# Side-chain swaps in a nanobody against bacterial thioredoxin

Target, bacterial thioredoxin: MATLAQLLAGDQPVLVDFSAEWCGPCQMLAPVLKEIAREFSGRLTVITIDVDNPKNQTFAASQGVRSVPTLVLFHRGTPVWRATGYRPAAQLSRELRQQLSAIEHVAQE

Starting nanobody (numbered sequentially, not by an antibody scheme): EVQLVESGGGLVQTGDSLRLSCAASGSSGTFYYMAWFRQAPGKQRELVARVSLDGSTEYADFAKVRFTISRDTAKQTVYLQMSSLRPEDTAVYYCAVADDYGGYWGQGTQVTVSS

Predicted starting complex, target first:
């Protein structure tokens, strides 16, 4: 099993969703993220992190997470994009296509 | 931007009472969820109590008898009445709120209970 650190450090980008069970917009975002995971299968890994779980508190703090939902896109261990708040699947898909295209073009140079 | 201001903490003795308050502002809507969490030195953050918009409450086991959460909807303020305080209640107490856009928490207020 890969640790979170190993996953974030790998070549495939990782979208981390910082979430909390008491957060209604976080619950609305969950089905959006399922659509994103399907659309970007093979290009992107999507994971959800519960900020109230003790095992995640240090990591969430290290990323400056002060509200939920917060999305952070990692590539090779480095956060390369972030956003806060709910957004519909069409909007999130557009945002992620821009970021993934930028990553992939640099890799081909 | 949602802003949270916690107050009411301080240094007290075993057996004392304290009332914490948290005023929330900056939402264009109503906060449907309000809660208190705490984090003791070297320990993990834990729920103390929560209150929903309809007034329903939920308490952690350690808080059920000694603590009472309440809210003032007009002021968008949540309170925690703490009674029979013990040294193990020593922690930073954080309020957390949720609206239609997200969930938020404050910087906390220190409660210290001496023997």
């Amino acid at each position: 099993m890969a640790t979170l650190a190993q996953l974030l450090a790998g070549d495939q980008p990782v979208l981390v969703d910082f979430s909390a069970e008491w957060c209604g917009p976080c619950q609305m975002l969950a089905p959006v993220l399922k659509e994103i995971a399907r659309e970007f299968s093979g290009r992107l890994t999507v994971i959800t992190i519960d900020v109230d779980n003790p095992k995640n508190q240090t990591f969430a703090a290290s990323q400056g997470v002060r509200s939920v939902p917060t999305l952070v896109l990692f590539h090779r261990g480095t956060p390369v994009w972030r956003a806060t708040g709910y957004r519909p699947a069409a909007q999130l898909s557009r945002e992620l296509r821009q970021q993934l295209s930028a990553i992939e073009h640099v890799a081909q140079e | 931007e949602v802003q949270l201001v916690e107050s009411g903490g301080g240094l007290v003795q075993t057996g004392d009472s304290l009332r914490l308050s948290c005023a929330a502002s900056g939402s264009s809507g109503t906060f449907y969820y309000m809660a208190w969490f705490r984090q003791a030195p070297g320990k993990q953050r834990e729920l103390v109590a929560r209150v929903s918009l309809d007034g329903s409450t939920e308490y952690a086991d350690f808080a059920k008898v000694r603590f009472t959460i309440s809210r003032d909807t007009a002021k968008q303020t949540v309170y925690l009445q703490m009674s029979s305080l013990r040294p193990e209640d020593t922690a930073v107490y954080y309020c957390a709120v949720a609206d239609d856009y997200g969930g938020y928490w404050g910087q906390g207020t220190q409660v210290t209970v001496s023997s």

All structures and effects described here are predictions from a structural model, and none has been verified by measurement.

## Y32F+V97L

In the starting design, which served as the first baseline, Tyr32 of CDR1 hydrogen-bonded to the backbone of target Gly24, and Val97 of CDR3 grazed target Trp22. Introducing Y32F+V97L gave a decline in predicted binding, and the baseline was kept.

Phe32, lacking the hydroxyl, made no hydrogen bond and only brushed target Pro25, while Leu97 stayed at the fringe of Trp22. The extra hydrophobicity bought no new packing, but the loss could not be assigned to either swap.

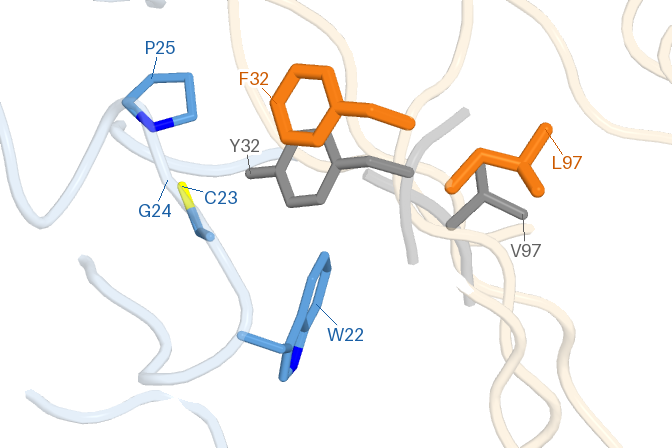
Y32F+V97L near target Trp22, Cys23, Gly24 and Pro25, with old side chains in gray, new ones in orange and target residues in blue. Each close-up shows one of several predicted models, with close polar atoms joined by dashes; the text follows the consensus of the predictions, so the two can differ.

## Y32H

This candidate changed only Tyr32, the binder's hydrogen-bond partner for target Gly24. In the model, Y32H rendered the binder about as sticky toward the target as before, and it was not adopted.

His32 had no persistent contact with the target. The bond to Gly24 therefore appeared dispensable, and its loss alone was an unlikely explanation for the previous result.

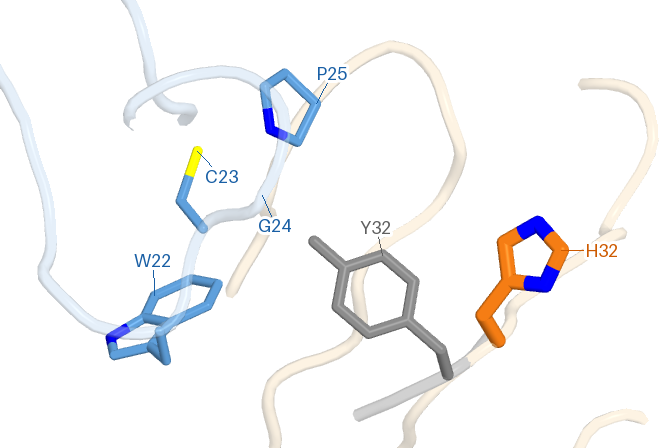
Y32H beside target Trp22, Cys23, Gly24 and Pro25.

## Y101M

Tyr101, in CDR3, lay loosely against target Pro25, Val68, Pro69, Gly85 and Tyr86. The Y101M form of the binder was predicted to grip the target more tightly and became the baseline.

Met101 formed a backbone-to-backbone hydrogen bond with target Tyr86. Because that bond uses main-chain atoms, the side chain probably helped indirectly: flexible, nonpolar methionine may have let the loop settle more comfortably against this largely nonpolar patch.

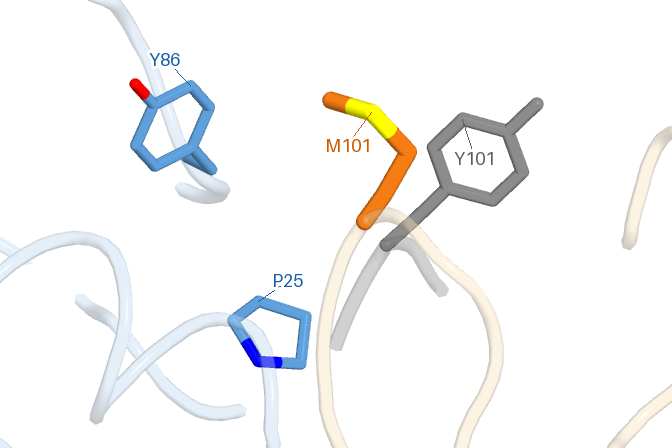
Y101M with target Pro25 and Tyr86.

## Y33L+A96N

Binder Tyr33 (CDR1) and Ala96 (CDR3) both rested against target Trp22. The Y33L+A96N mutant was classified as strongly affinity-reducing in the prediction and was set aside.

The model could not place this candidate reliably, so no new contacts could be read. Removing an aromatic neighbor of the tryptophan and putting a larger, polar amide beside it were both plausible causes.

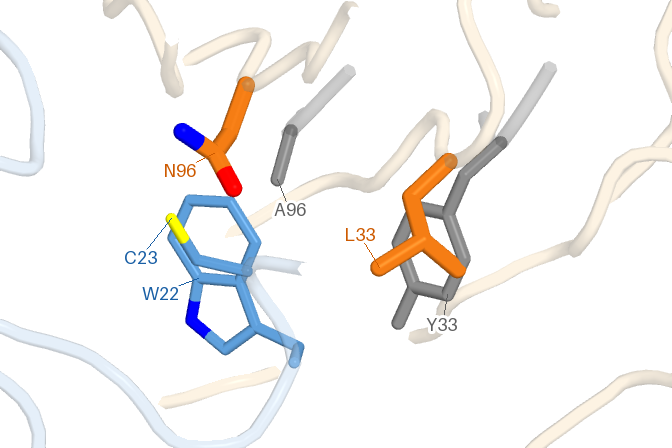
Y33L+A96N near target Trp22 and Cys23.

## G103L+Y104H

In CDR3, Gly103 shared a backbone hydrogen bond with target Val68, and Tyr104 leaned on target Ser67. Modeling suggested that, upon G103L+Y104H, the binder gained affinity for the target, and both swaps entered the baseline.

Leu103 kept the backbone bond and added packing against target Trp22 and Cys23, while His104 remained on Ser67. Elsewhere, binder Tyr33 traded its packing against Trp22 for a hydrogen bond to that residue's backbone, and framework Leu47 came into contact with Trp22. Binder Gln39 switched its hydrogen bond from target Gln57 to the backbone of Asp52, and binder Gln44 left target Pro54. Leucine plausibly filled a hydrophobic space that glycine had left empty, although neither swap was tested alone.

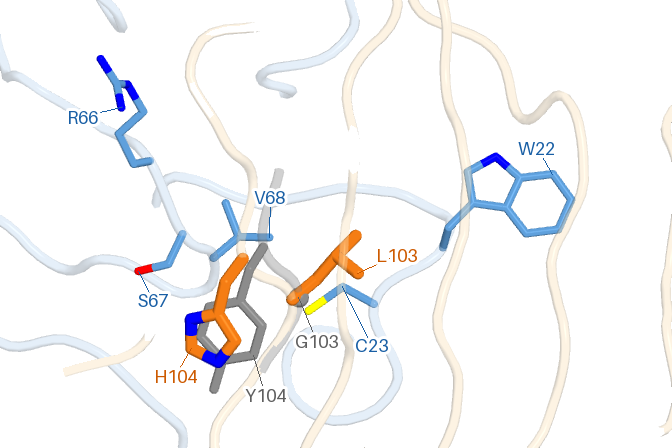
G103L+Y104H with target Trp22, Cys23, Arg66, Ser67 and Val68.

## D99T

Asp99 of CDR3 made only glancing contact with target Pro25. Introducing D99T produced a decline in computed binding, so aspartate was retained.

Thr99 was equally peripheral, but Arg50 of the binder's CDR2 lost its packing against target Trp22. The local contacts did not explain the result; the aspartate may have helped hold the loop in shape.

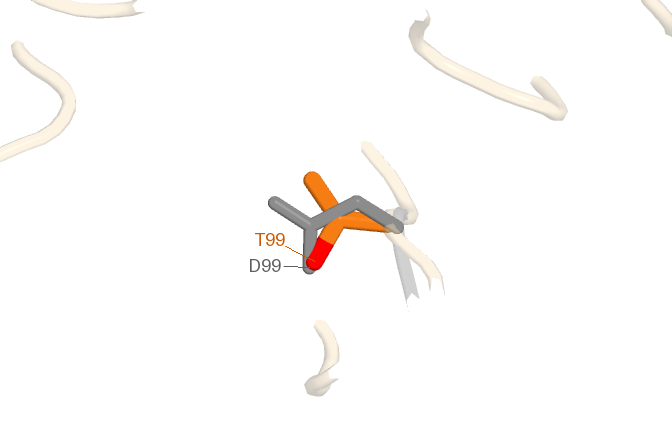
D99T, with no target residue close enough to be drawn.

## G102Y+H104L

Gly102 of CDR3 skimmed target Pro25, Val68 and Pro69, and nearby His104 sat against target Ser67. G102Y+H104L rendered the modeled binder far less sticky toward the target, and the baseline stood.

Tyr102 reached toward target Ser67 and Gly85 as well, without packing firmly anywhere, and Leu104 contacted target Arg66 and Ser67. Meanwhile, binder Arg50 came away from target Trp22, and binder Met101 lost the packing it had in the baseline against target Gly85. A large ring in place of glycine may have displaced the loop, though Leu104 could also have contributed.

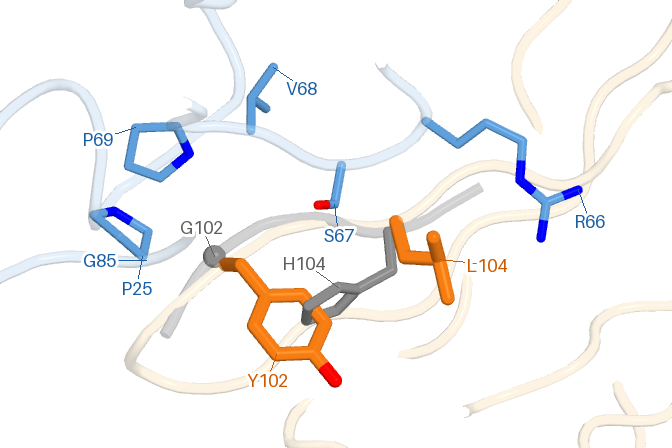
G102Y+H104L with target Pro25, Arg66, Ser67, Val68, Pro69 and Gly85.

## R50G+D99Y

Binder Arg50 lay against target Trp22, whereas Asp99 in CDR3 scarcely reached target Pro25. The R50G+D99Y form was predicted to grip the target much less tightly and was not carried forward.

No trustworthy binding geometry emerged. Glycine removed a long side chain suited to lying along an indole ring, and the other swap removed an aspartate whose replacement had already proved unfavorable. Either could have accounted for the loss.

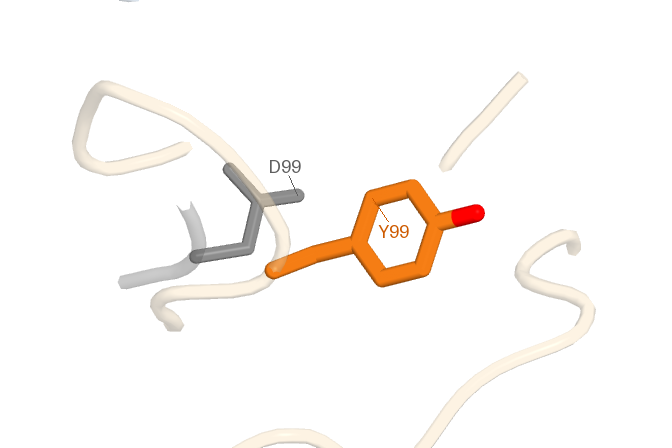
D99Y, laid onto the baseline's pose, with no target residue close enough to be drawn.

## Y33E+M101D

Binder Tyr33 hydrogen-bonded to the backbone of target Trp22, and binder Met101 covered target Gly85 while bonding to the backbone of Tyr86. The prediction classed Y33E+M101D as strongly affinity-reducing, and neither swap was kept.

Glu33 lost regular contact with the target, and Asp101 hovered near the patch around Gly85 without the bond to Tyr86. Binder Leu47 and Arg50 both left target Trp22, and binder Gln39 reverted from target Asp52 to Gln57. Carboxylates are costly to strip of water, and these largely nonpolar surfaces probably offered little in return.

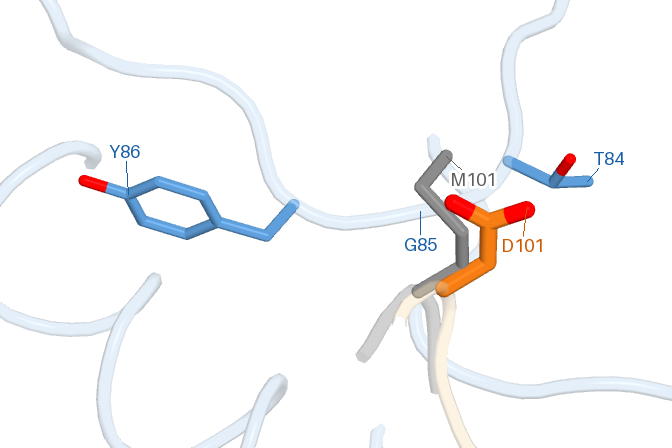
M101D with target Thr84, Gly85 and Tyr86.

## D100F+M101W

Within CDR3, Asp100 brushed target Pro25, and Met101 engaged target Gly85 and Tyr86. Modeling suggested that, upon D100F+M101W, the binder lost a great deal of affinity, so the baseline was unchanged.

Phe100 stayed marginal, and Trp101 preserved the backbone bond to Tyr86 but not the packing against Gly85. Binder Trp105 gained contact with target Trp22 as binder Leu47 and Arg50 lost it. The adjacent bulky rings may have shifted the binder's seating, and the surviving hydrogen bond was evidently not enough to compensate.

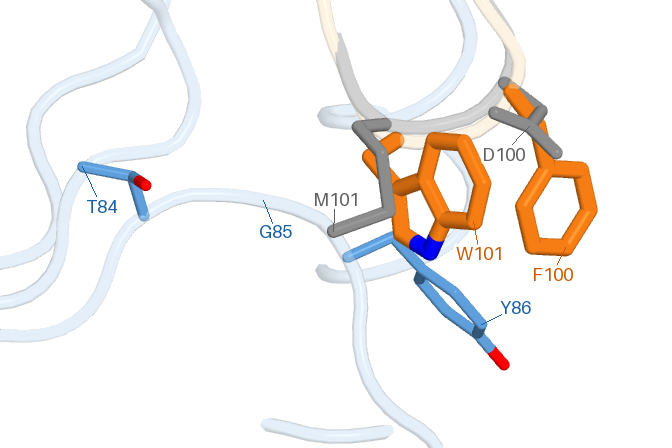
D100F+M101W near target Thr84, Gly85 and Tyr86.

## Y33W

Tyr33 of CDR1, which hydrogen-bonded to the backbone of target Trp22, was here swapped alone. Introducing Y33W led to a steep decline in predicted binding, and tyrosine was retained.

The candidate could not be docked with any certainty. Tryptophan is larger and lacks tyrosine's hydroxyl, so it may have fitted poorly beside Trp22 in this particular baseline, but there were no reliable contacts to confirm this.

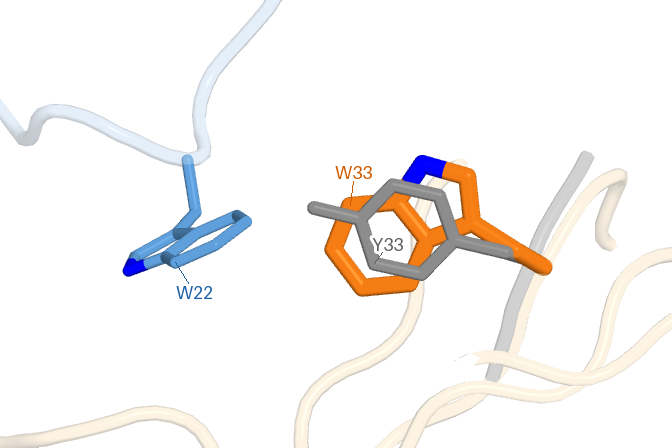
Y33W, laid onto the baseline's pose, beside target Trp22.

## R50F+G102D

Arg50 in CDR2 flanked target Trp22, and Gly102 in CDR3 passed close to target Pro25, Val68 and Pro69. In the model, R50F+G102D rendered the binder far less sticky toward the target, and the pair was dropped.

The binding orientation was again unresolved. A rigid phenyl ring may not have reproduced the reach of arginine, and aspartate would have brought a charge up to prolines and a valine. The two effects could not be separated.

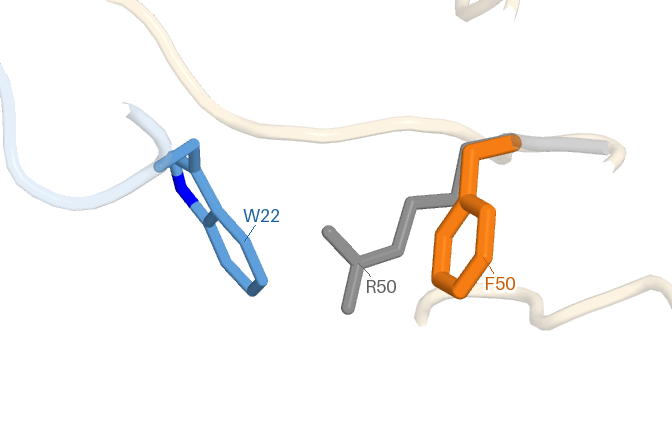
R50F, laid onto the baseline's pose, beside target Trp22.

## M101Y+L103W

Binder Met101 contacted target Gly85 and Tyr86, while binder Leu103 nestled against target Trp22 and Cys23 and bonded to the backbone of Val68. The M101Y+L103W form was expected from modeling to grip the target much less tightly and was not adopted.

The model offered no dependable complex. Restoring Tyr101 reversed an earlier favorable swap, and tryptophan may have been too large for the space that leucine occupied.

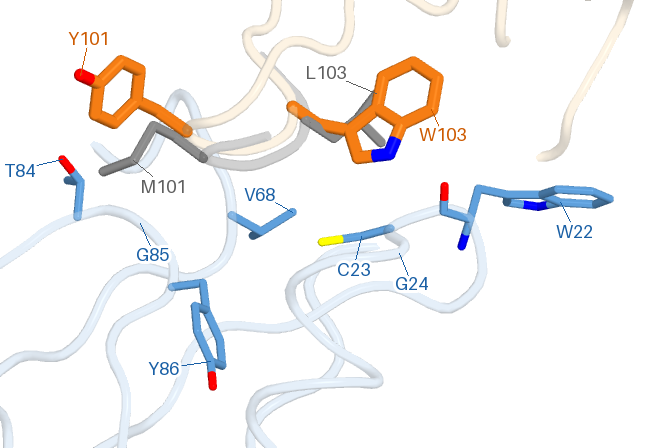
M101Y+L103W, laid onto the baseline's pose, with target Trp22, Cys23, Gly24, Val68, Gly85 and Tyr86.

## Y32T+L53S

In the baseline at this stage, neither Tyr32 (CDR1) nor Leu53 (CDR2) had a lasting contact with the target. The Y32T+L53S mutant was classified as affinity-enhancing in the prediction and became the baseline.

Thr32 and Ser53 also stayed clear of the target, so contacts did not account for the gain. Smaller, polar side chains may have suited these positions or subtly altered the loops, and the credit could not be divided between them.

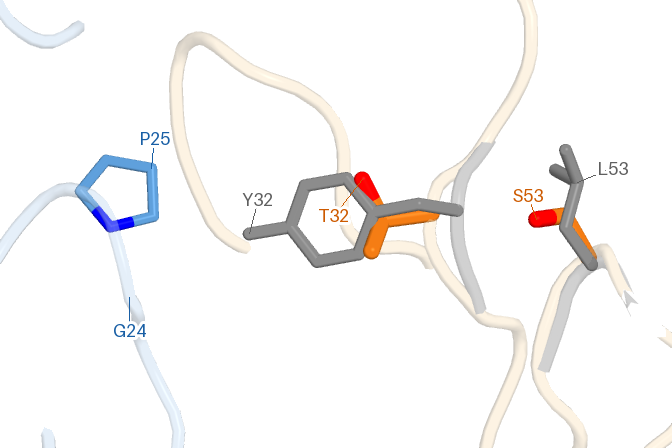
Y32T+L53S with target Gly24 and Pro25.

## Y33W+G102A

Binder Tyr33 still bonded to the backbone of target Trp22, and binder Gly102 lightly touched target Cys23, Pro25, Val68 and Pro69. Modeling suggested that, upon Y33W+G102A, the binder roughly retained its affinity, and the baseline was kept.

Trp33 only grazed Trp22, and Ala102 made light contacts that now included target Gly85. Binder Leu103 gained packing against target Val68, and binder His104 hydrogen-bonded to target Ser67. Since Y33W had been very unfavorable earlier, its cost apparently depended on context: Ala102, the intervening swaps at binder positions 32 and 53, or both may have accommodated it.

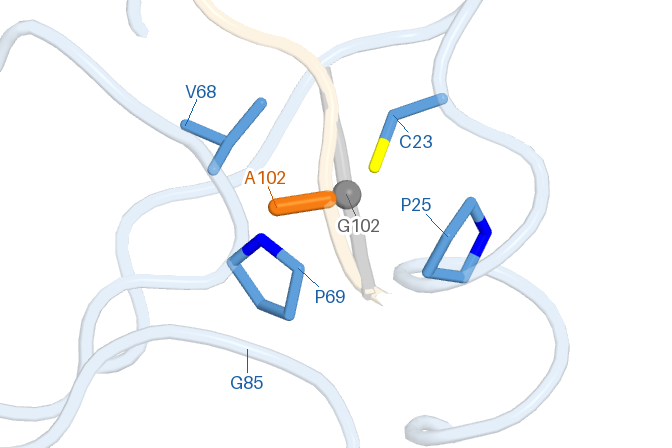
G102A with target Cys23, Pro25, Val68, Pro69 and Gly85.

## D100M+G102A

In CDR3, Asp100 lay at the edge of target Pro25, and Gly102 skimmed target Cys23, Pro25, Val68 and Pro69. Introducing D100M+G102A gave no appreciable shift in predicted binding, and neither swap was carried forward.

Met100 and Ala102 both touched the target only lightly. Binder Met101 moved its packing from target Gly85 to Tyr86, and binder Gln39 gained a hydrogen bond to target Gln57. Position 100 seemed too peripheral for a hydrophobic side chain to add much, and its charge did not appear essential.

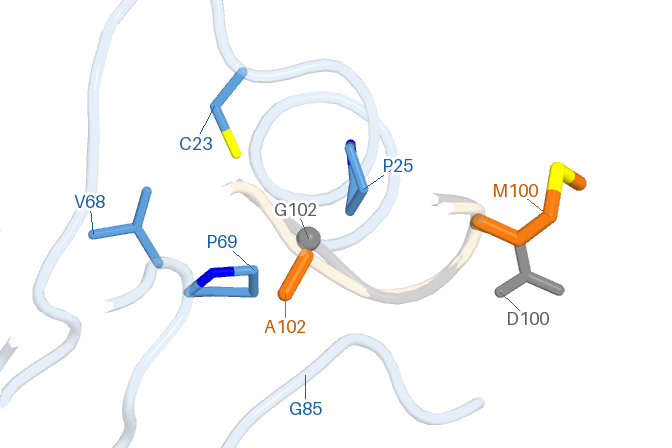
D100M+G102A with target Cys23, Pro25, Val68, Pro69 and Gly85.

## G102A

This candidate isolated the swap at binder Gly102, which lay loosely over target Cys23, Pro25, Val68 and Pro69. G102A rendered the modeled binder no more or less sticky toward the target, and glycine was retained.

Ala102 drew away from Cys23 and toward target Gly85. Binder Leu103 exchanged its packing against target Trp22 for Val68, and binder His104 gained a hydrogen bond to target Ser67, while binder Met101 lost its packing against Gly85. There was apparently room for a methyl group, with gains and losses roughly canceling.

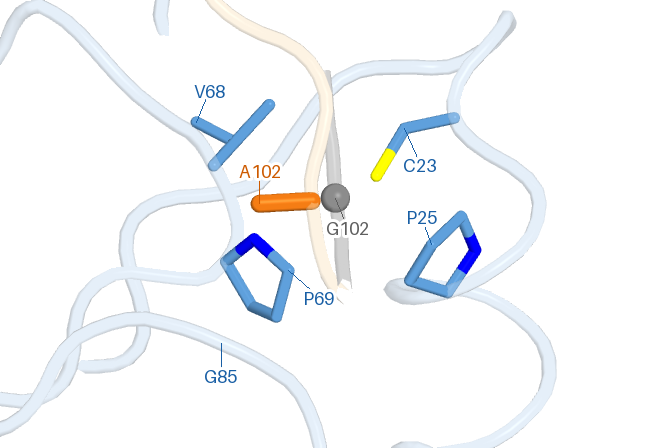
G102A alone, with target Cys23, Pro25, Val68, Pro69 and Gly85.

## The resulting design and what the target favors

The best design combined Y32T+L53S+Y101M+G103L+Y104H. It was predicted to bind far better than the starting nanobody, with a confidently modeled interface.

Final sequence: EVQLVESGGGLVQTGDSLRLSCAASGSSGTFTYMAWFRQAPGKQRELVARVSSDGSTEYADFAKVRFTISRDTAKQTVYLQMSSLRPEDTAVYYCAVADDMGLHWGQGTQVTVSS

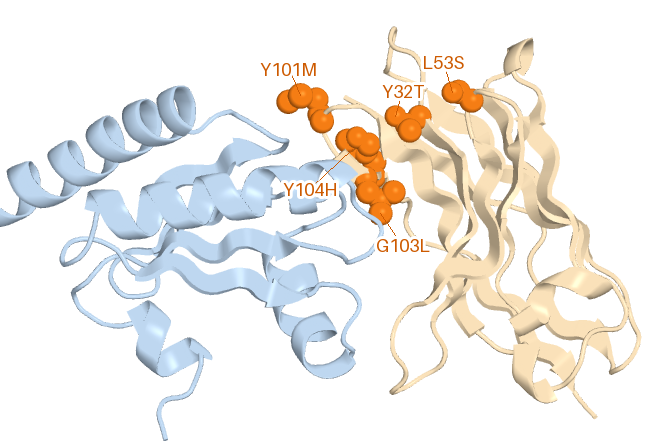
The whole final complex, with the target in pale blue, the binder in pale orange and side chains that differ from the start as orange spheres.

The predictions favored a binder that surrounded target Trp22. Binder Phe37, Leu47, Arg50 and Leu103 packed around it, and Tyr33 hydrogen-bonded to its backbone. Tyrosine was the most dependable choice at 33, and both candidates that replaced Arg50 fared badly, although each carried a second swap.

CDR3 and the adjoining framework supplied main-chain hydrogen bonds, from binder Met101 to target Tyr86, Leu103 to target Val68, and Trp105 to target Arg66. Here the model preferred medium-sized aliphatic side chains at 101 and 103, glycine or alanine at 102, and aspartate at 99. His104 served against target Ser67. Among framework positions that were never varied, Trp105 packed against target Val51 and Val68, and Gln107 against target Arg66. Gln39, Gln44 and Arg45 formed a polar patch facing target Asp50 and Asp52, including a salt bridge from Arg45 to Asp52.

Away from the contact surface, the predictions favored small polar residues at binder positions 32 and 53, taken together. They disfavored candidates with large aromatic rings at 101 to 103 or acidic side chains at 33, 101 or 102, though much of that evidence came from paired swaps.